# Nanobody swaps against a Ligilactobacillus murinus transcriptional regulator

The nanobody covered a patch of this transcriptional regulator where aromatic and leucine side chains on a helix lie beside a loop bearing a proline and an aspartate. All structures and binding effects here are computational estimates that experiments would have to confirm.

Target sequence: MSNERDPLFMICPFTTTSRVVSGKWAVLVLFFLKDGPKRFGQLKKLLPDIAETTLTKQLRQLEKDKLIKRQVYPEVPPRVEYYLSPQGEAFKKVLDSIEEWGTNYIKYLQQTDN

Starting nanobody: QVQLVESGGGSAQPGGSLRLSCAVSGSIFLINSMGWFRQAPGKQRELVARIRVLADKINYADSVKGRFTISRDNGWNTVYLQSNSLKPEDSAVYYCNVEAVPPKKLENEDYWGQGTQVTVSS

Predicted structure:
């Protein structure tokens, strides 16, 4: 989104977390990296409707925020994999809580059928 | 685990209409697309209409543009195909398709219904 600094960033845990995982794609990309490293093409197959430029930008931002790392293997052509950093691994507990709460919330929304 | 059940097929006169429905059930973590394909005898299965969920885009085959409308309910439990101005060449078995990631396997996979016959008489 913006490069504008939030005055609560690095101060308030909720605001800091919100900025880091903001947008449609950040949480989904982190979720799909939970079970191990993935190449760009593998992430694209899991999220086929994300534009390649959007996925590239999302991966760069997650790497900049130190939630994922990129490993280049010197093959021909080079193989590039993305994986969770130690901070990204620690975020798995948050992802599990979001999934649990979100699943129940979806059931509630479907029952209230407004 | 994911199950798709089509309904609403049948016979129609040229120029007539049918509304197809597909009920989606089972454990799904992420739906990437929902849509309809069709297959006439001796032909390959072809896309009719598809909703690309996260892109919020709809694709139609050229042969059905302006005549068919795909839609869904708010909970993504049902996808519909309103098929207007039917032609004999629309006669086929219509299959519901869902492209989705189930919660345990974490792979994007295609799921198919059993199909429902649409017959447009001449």
């Amino acid at each position: 989104m913006s490069n504008e600094r939030d005055p609560l960033f690095m101060i308030c845990p909720f605001t800091t977390t919100s900025r880091v995982v903001s947008g449609k794609w950040a949480v989904l990309v982190l979720f799909f990296l939970k079970d191990g490293p993935k190449r760009f093409g593998q992430l694209k197959k899991l999220l086929p409707d994300i534009a390649e430029t959007t996925l590239t930008k999302q991966l760069r931002q997650l790497e900049k925020d130190k939630l994922i790392k990129r490993q280049v293997y010197p093959e021909v052509p080079p193989r590039v994999e993305y994986y969770l950093s130690p901070q990204g691994e620690a975020f798995k507990k948050v992802l599990d809580s979001i999934e649990e709460w979100g699943t129940n919330y979806i059931k509630y929304l479907q029952q209230t059928d407004n | 685990q994911v199950q798709l059940v089509e309904s609403g097929g049948g016979s129609a006169q040229p120029g007539g209409s049918l509304r197809l429905s597909c009920a989606v059930s089972g454990s799904i973590f992420l739906i990437n697309s929902m849509g309809w394909f069709r297959q006439a005898p001796g032909k390959q299965r072809e896309l009719v209409a598809r909703i690309r969920v996260l892109a919020d885009k709809i694709n139609y085959a050229d042969s059905v543009k302006g005549r068919f409308t795909i839609s869904r309910d708010n909970g993504w439990n049902t996808v519909y195909l309103q098929s207007n101005s039917l032609k004999p060449e629309d006669s086929a078995v219509y299959y519901c398709n869902v492209e989705a990631v189930p919660p345990k396997k974490l792979e994007n996979e295609d799921y198919w219904g059993q199909g429902t016959q649409v017959t447009v008489s001449s």

Numbering is sequential along each chain, not an antibody scheme. Initially, binder Phe29 in CDR1 lay against target Leu28, Phe31 and Phe32, while binder Asn32 and Asn108 hydrogen-bonded to the backbone of target Leu46 and Lys45, respectively. Each mutant was made from, and compared with, the best design so far.

## L30Y and R52N

Binder Leu30 (CDR1) rested on target Phe32, and binder Arg52 (CDR2) formed a salt bridge with target Asp49. Predicted affinity fell, and the starting design stayed. No reliable pose emerged; tyrosine's bulk or the lost charge could be responsible.

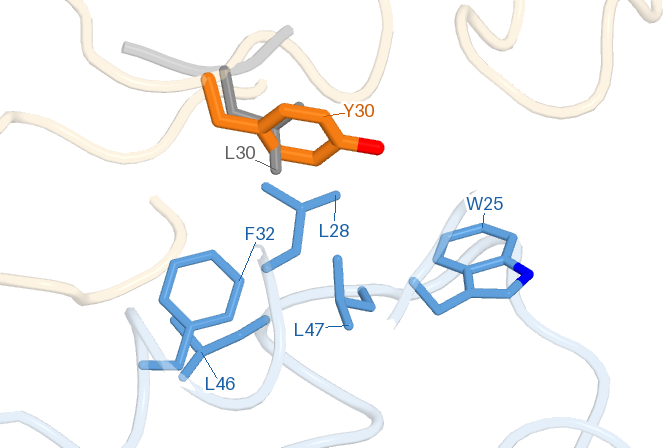
L30Y near target Phe32 and Leu46, with the old side chain gray, the new one orange and target residues blue. These views use one predicted model apiece and draw its polar contacts as dashes; the description keeps to bonds found in a majority of the models.

## R52K and P103R

Binder Arg52 paired with target Asp49, while Pro103 (CDR3) had no steady partner. This mutant was expected to be a stronger binder and became the best design so far. Lys52 touched Asp49 without the salt bridge, and Arg103 formed one with target Glu99. That new pair may explain the gain, though the swaps were not separated.

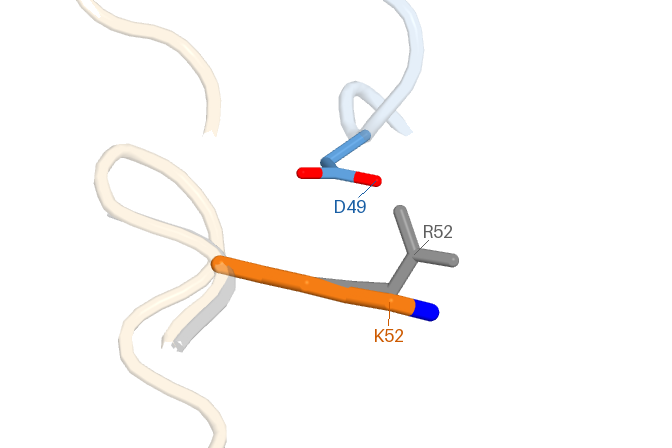
R52K beside target Asp49.

## E99K and R103L

The binder's own Glu99 (CDR3) grazed target Pro48, and its Arg103 paired with the target's Glu99. Predicted affinity fell sharply, so both swaps were dropped. Without a dependable pose, the charge reversal and the removed salt bridge were both suspects.

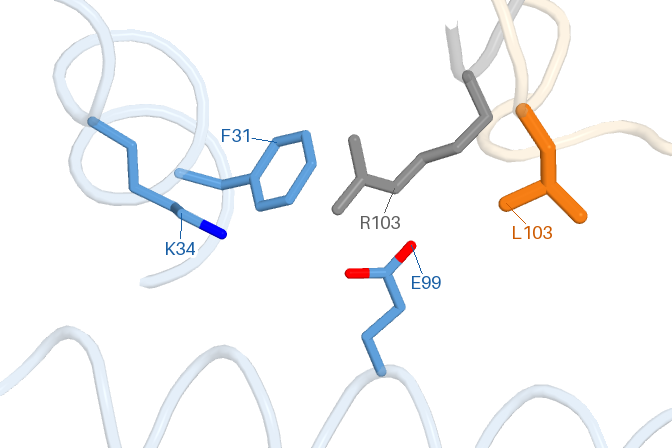
R103L near target Phe31, Lys34 and Glu99.

## E107G

Binder Glu107 (CDR3) only brushed target Leu46. The swap was predicted to be harmful and was not kept. The pose was uncertain, and so faint a contact does not explain the loss.

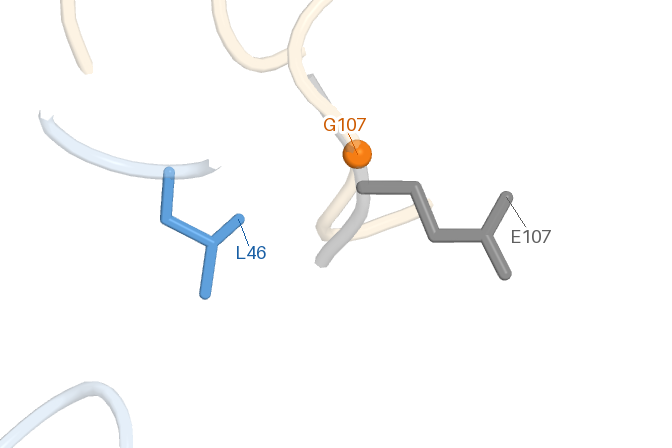
E107G beside target Leu46.

## R103V

Binder Arg103 reached target Glu99 through a salt bridge. With valine, predicted affinity fell, and arginine stayed. No trustworthy pose was found, but a short, neutral side chain cannot replace an ion pair.

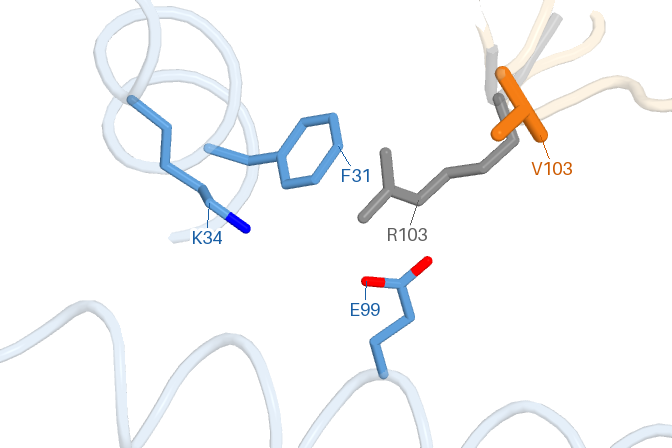
R103V with target Phe31, Lys34 and Glu99.

## R103L

Leucine alone now replaced binder Arg103, the partner of target Glu99. The mutant was expected to be a weaker binder and was discarded. Its pose was also unresolved, but the result suggests that charge mattered here, and that E99K had added to the earlier, larger loss.

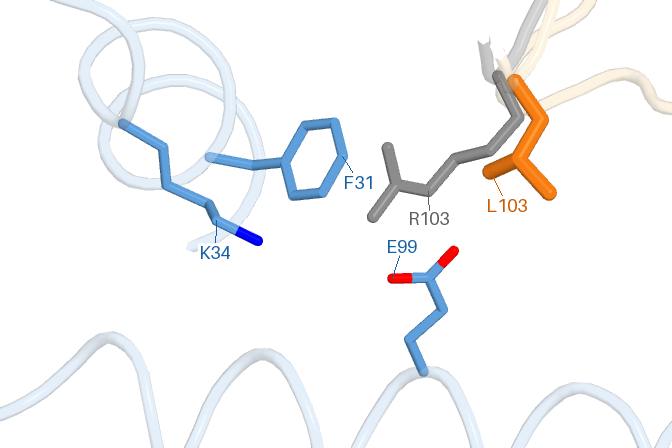
R103L facing target Phe31, Lys34 and Glu99.

## L54A and E107G

Binder Leu54 (CDR2) leaned on target Trp25 and made a backbone hydrogen bond to target Lys24; binder Glu107 skimmed target Leu46. The pair was predicted to be very harmful and was dropped. No clear pose formed. The loss exceeded that of E107G alone, perhaps because alanine covers little of the tryptophan.

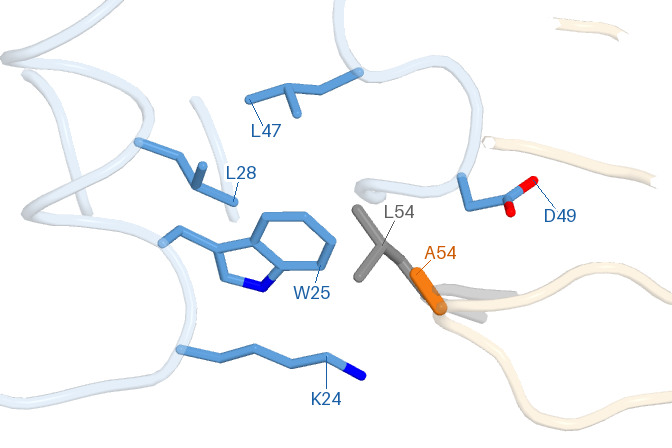
L54A near target Lys24 and Trp25.

## S33R

Binder Ser33 (CDR1) made no lasting target contact. Predicted affinity rose greatly, making this the best design so far. Arg33 formed a salt bridge with target Asp49, probably supplying the charge partner missing since R52K. Binder Val101 also settled against target Leu46, while binder Leu54 lost its backbone hydrogen bond.

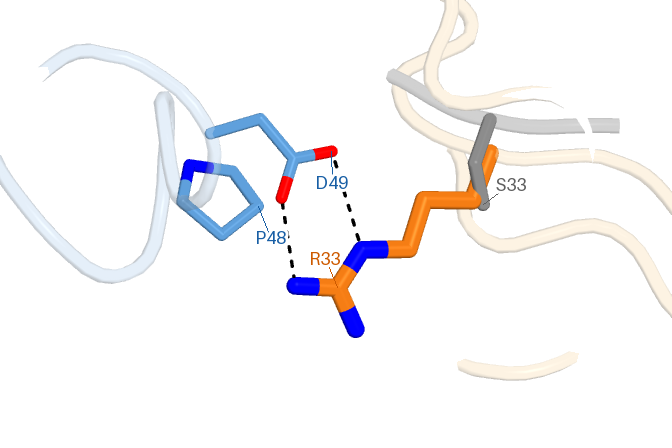
S33R beside target Pro48 and Asp49.

## R103L and E107G

Binder Arg103 now lay on target Phe31 and paired with target Glu99, despite the like charge of target Lys34 nearby. Binder Glu107 grazed target Leu46. A much weaker binder was expected, and neither swap was kept. Leu103 hardly reached Glu99, Gly107 remained marginal, and binder Val101 shifted from target Leu46 to Phe32. Arg33 apparently could not offset two individually unfavorable swaps.

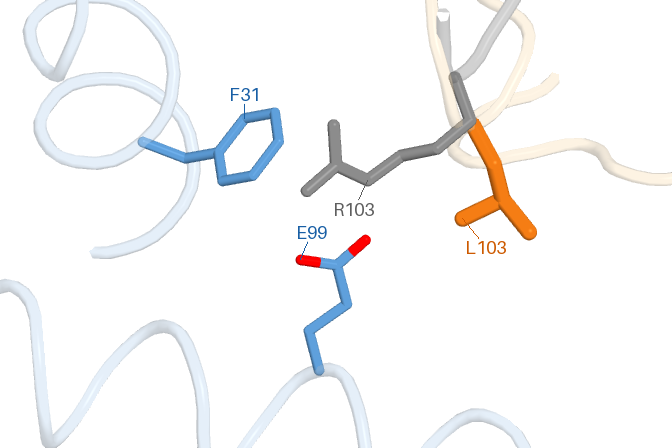
R103L with target Phe31 and Glu99.

## K52R and L54H

Binder Lys52 touched target Asp49, and binder Leu54 sat against target Trp25 and Ile50. Predicted affinity fell steeply, and the pair was rejected. The model found no convincing pose. Polar histidine may suit this greasy site poorly, or Arg52 may crowd Arg33.

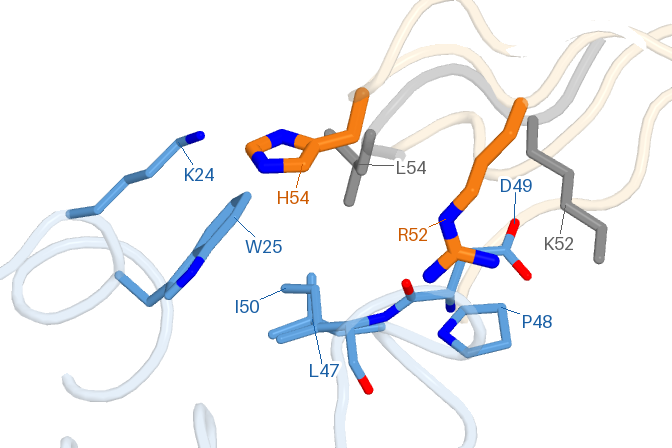
L54H and K52R laid onto the earlier design's pose, near target Trp25, Asp49 and Ile50.

## A55G

Binder Ala55 (CDR2) made only glancing contact with target Asp49. Glycine was predicted to be very harmful and was not adopted. The pose was uncertain; losing the methyl group may have loosened CDR2.

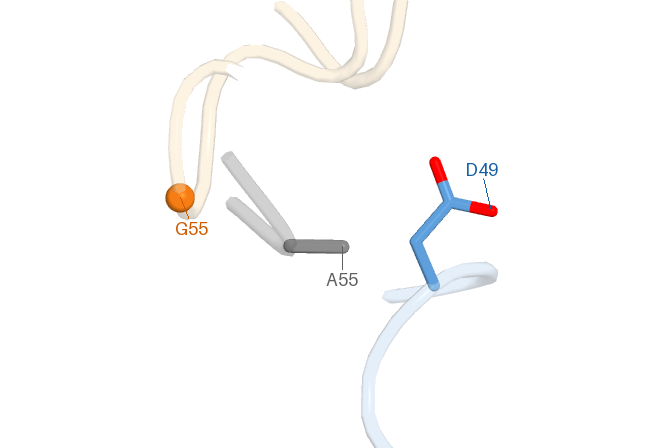
A55G laid onto the earlier design's pose, beside target Asp49.

## L106S

Binder Leu106 (CDR3) rested against target Phe31. Predicted affinity fell, so leucine stayed. Ser106 merely brushed target Leu46, and binder Arg103 also came off Phe31. A small polar group probably left the ring too exposed.

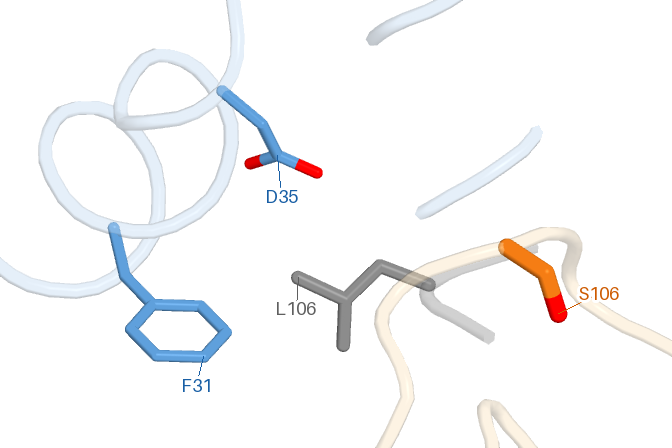
L106S near target Phe31 and Asp35.

## L106I

Binder Leu106, on target Phe31, was next exchanged for its isomer. The swap was predicted to be harmless but no improvement, and it was not carried forward. Ile106 touched target Phe31, Phe32, Asp35 and Leu46, while binder Arg103 left Phe31. Similar hydrophobic bulk seemed sufficient, and wider contact brought no advantage.

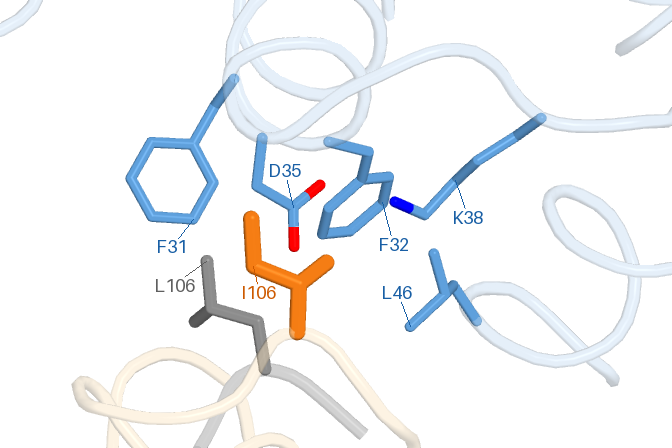
L106I among target Phe31, Phe32, Asp35 and Leu46.

## E107H

Binder Glu107 lay just within reach of target Leu46. The histidine mutant was expected to bind more weakly and was set aside. His107 hardly touched Leu46 either, and binder Arg103 lost contact with target Phe31. Since glycine also fared poorly, glutamate may help indirectly through charge or loop shape.

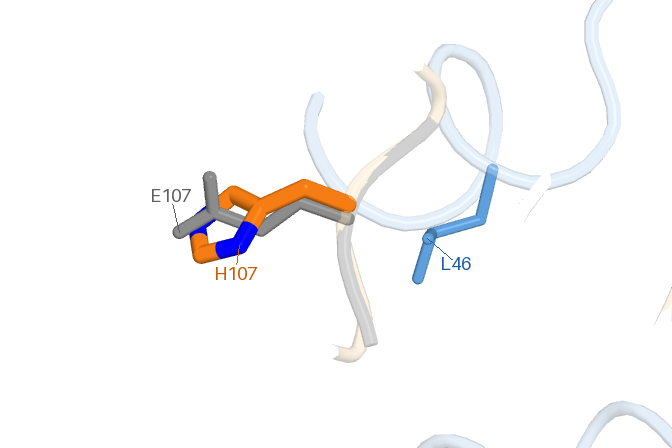
E107H beside target Leu46.

## N32H and L106S

Binder Asn32 hydrogen-bonded to the target Leu46 backbone and touched target Pro48; binder Leu106 covered target Phe31. Predicted affinity fell heavily, and both swaps were dropped. His32 kept those contacts and added target Leu47, Ser106 hydrogen-bonded to target Asp35, and binder Val101 moved from target Leu46 to Phe32. The loss exceeded that of L106S alone, so histidine probably contributed despite its extra contact.

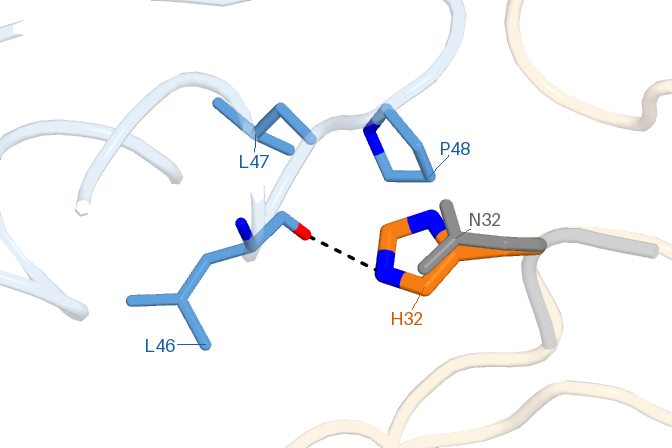
N32H against target Leu46, Leu47 and Pro48.

## A55I and P102L

Binder Ala55 grazed target Asp49, and Pro102 (CDR3) had no steady target contact. Together the swaps were predicted to be helpful, giving a new best design so far. Ile55 sat firmly against Asp49, while Leu102 still had no partner. Fuller packing would fit the earlier glycine result, but removing proline could also have reshaped CDR3.

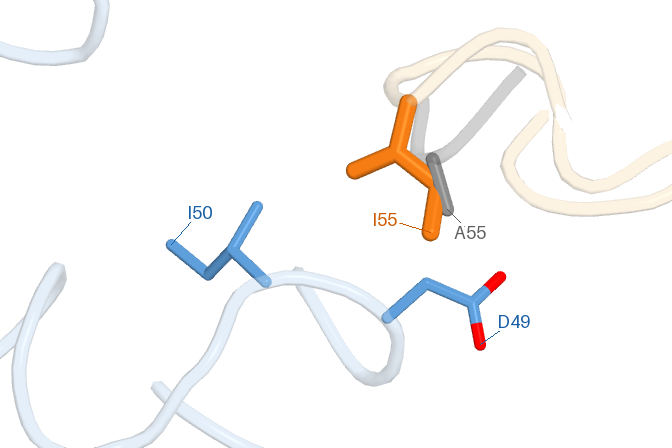
A55I near target Asp49 and Ile50.

## R33V and L54M

Binder Arg33 paired with target Asp49, and binder Leu54 lay on target Trp25. This mutant was expected to be a far weaker binder and was discarded. Val33 scarcely reached Asp49, whereas Met54 kept Trp25 and restored the backbone hydrogen bond to target Lys24. The broken salt bridge was the likelier cause, though it was not isolated.

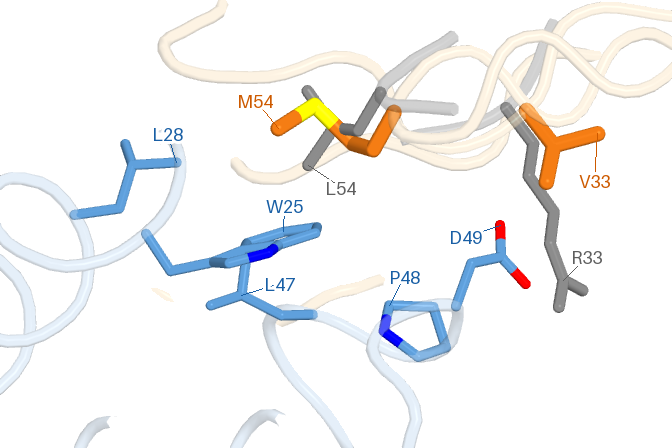
L54M and R33V near target Trp25, Pro48 and Asp49.

## L30K and L54R

Binder Leu30 now only skimmed target Phe32, Leu46 and Leu47, while binder Leu54 rested on target Trp25. Predicted affinity fell sharply, so both leucines stayed. No reliable pose emerged. Either new charge may be costly on this nonpolar surface, particularly near target Lys24.

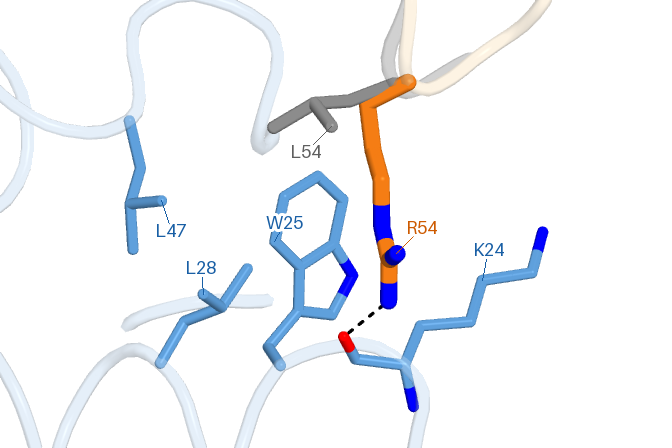
L54R near target Lys24, Trp25 and Leu28.

## N32D and E107Y

Binder Asn32 hydrogen-bonded to the target Leu46 backbone and touched target Pro48; binder Glu107 brushed Leu46. The pair was predicted to be very harmful and was not kept. Asp32 retained Pro48 but lost the hydrogen bond, plausibly because aspartate cannot donate one to a carbonyl. Tyr107 remained marginal, and binder Asn108 lost its bond to target Lys45. Binder Asn74 gained one to target Asp113, apparently too little compensation.

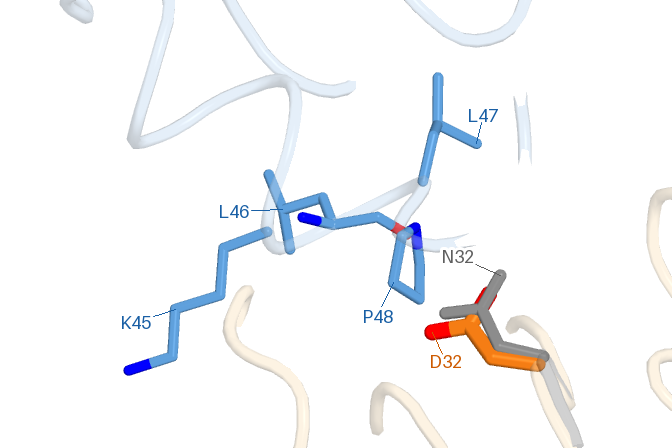
N32D beside target Lys45, Leu46, Leu47 and Pro48.

## The resulting design

The best design overall carried S33R, R52K, A55I, P102L and P103R. It was expected to be a much stronger binder than the start, with moderate confidence in its modelled interface.

Final nanobody: QVQLVESGGGSAQPGGSLRLSCAVSGSIFLINRMGWFRQAPGKQRELVARIKVLIDKINYADSVKGRFTISRDNGWNTVYLQSNSLKPEDSAVYYCNVEAVLRKKLENEDYWGQGTQVTVSS

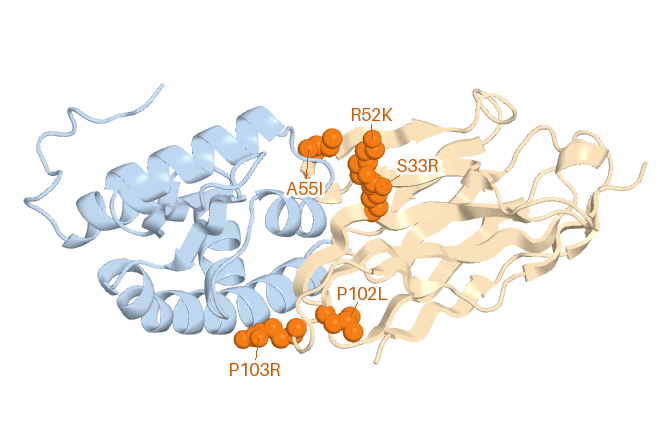
The final complex, with the target pale blue, the binder pale orange and side chains differing from the start as orange spheres.

## What this target wants

The predictions favored binder arginines at 33 and 103, paired with target Asp49 and Glu99. Between these charges, they favored hydrophobic cover: leucine or isoleucine at binder 106 on target Phe31, and Leu54 on target Trp25, although 54 was never changed alone. Binder Phe29 on the aromatic patch and Val101 on target Leu46 also carried the interface but were never varied.

Along the target loop, the favored design used binder Asn32 and Asn108 for backbone hydrogen bonds, with Lys52 and Ile55 against target Asp49.

The predictions argued against nonpolar replacements for either arginine, serine at binder 106, glycine at 55 and, less certainly, polar or charged groups at 30 and 54. They also favored keeping binder Glu107: faint contact with the target did not make a position free to change.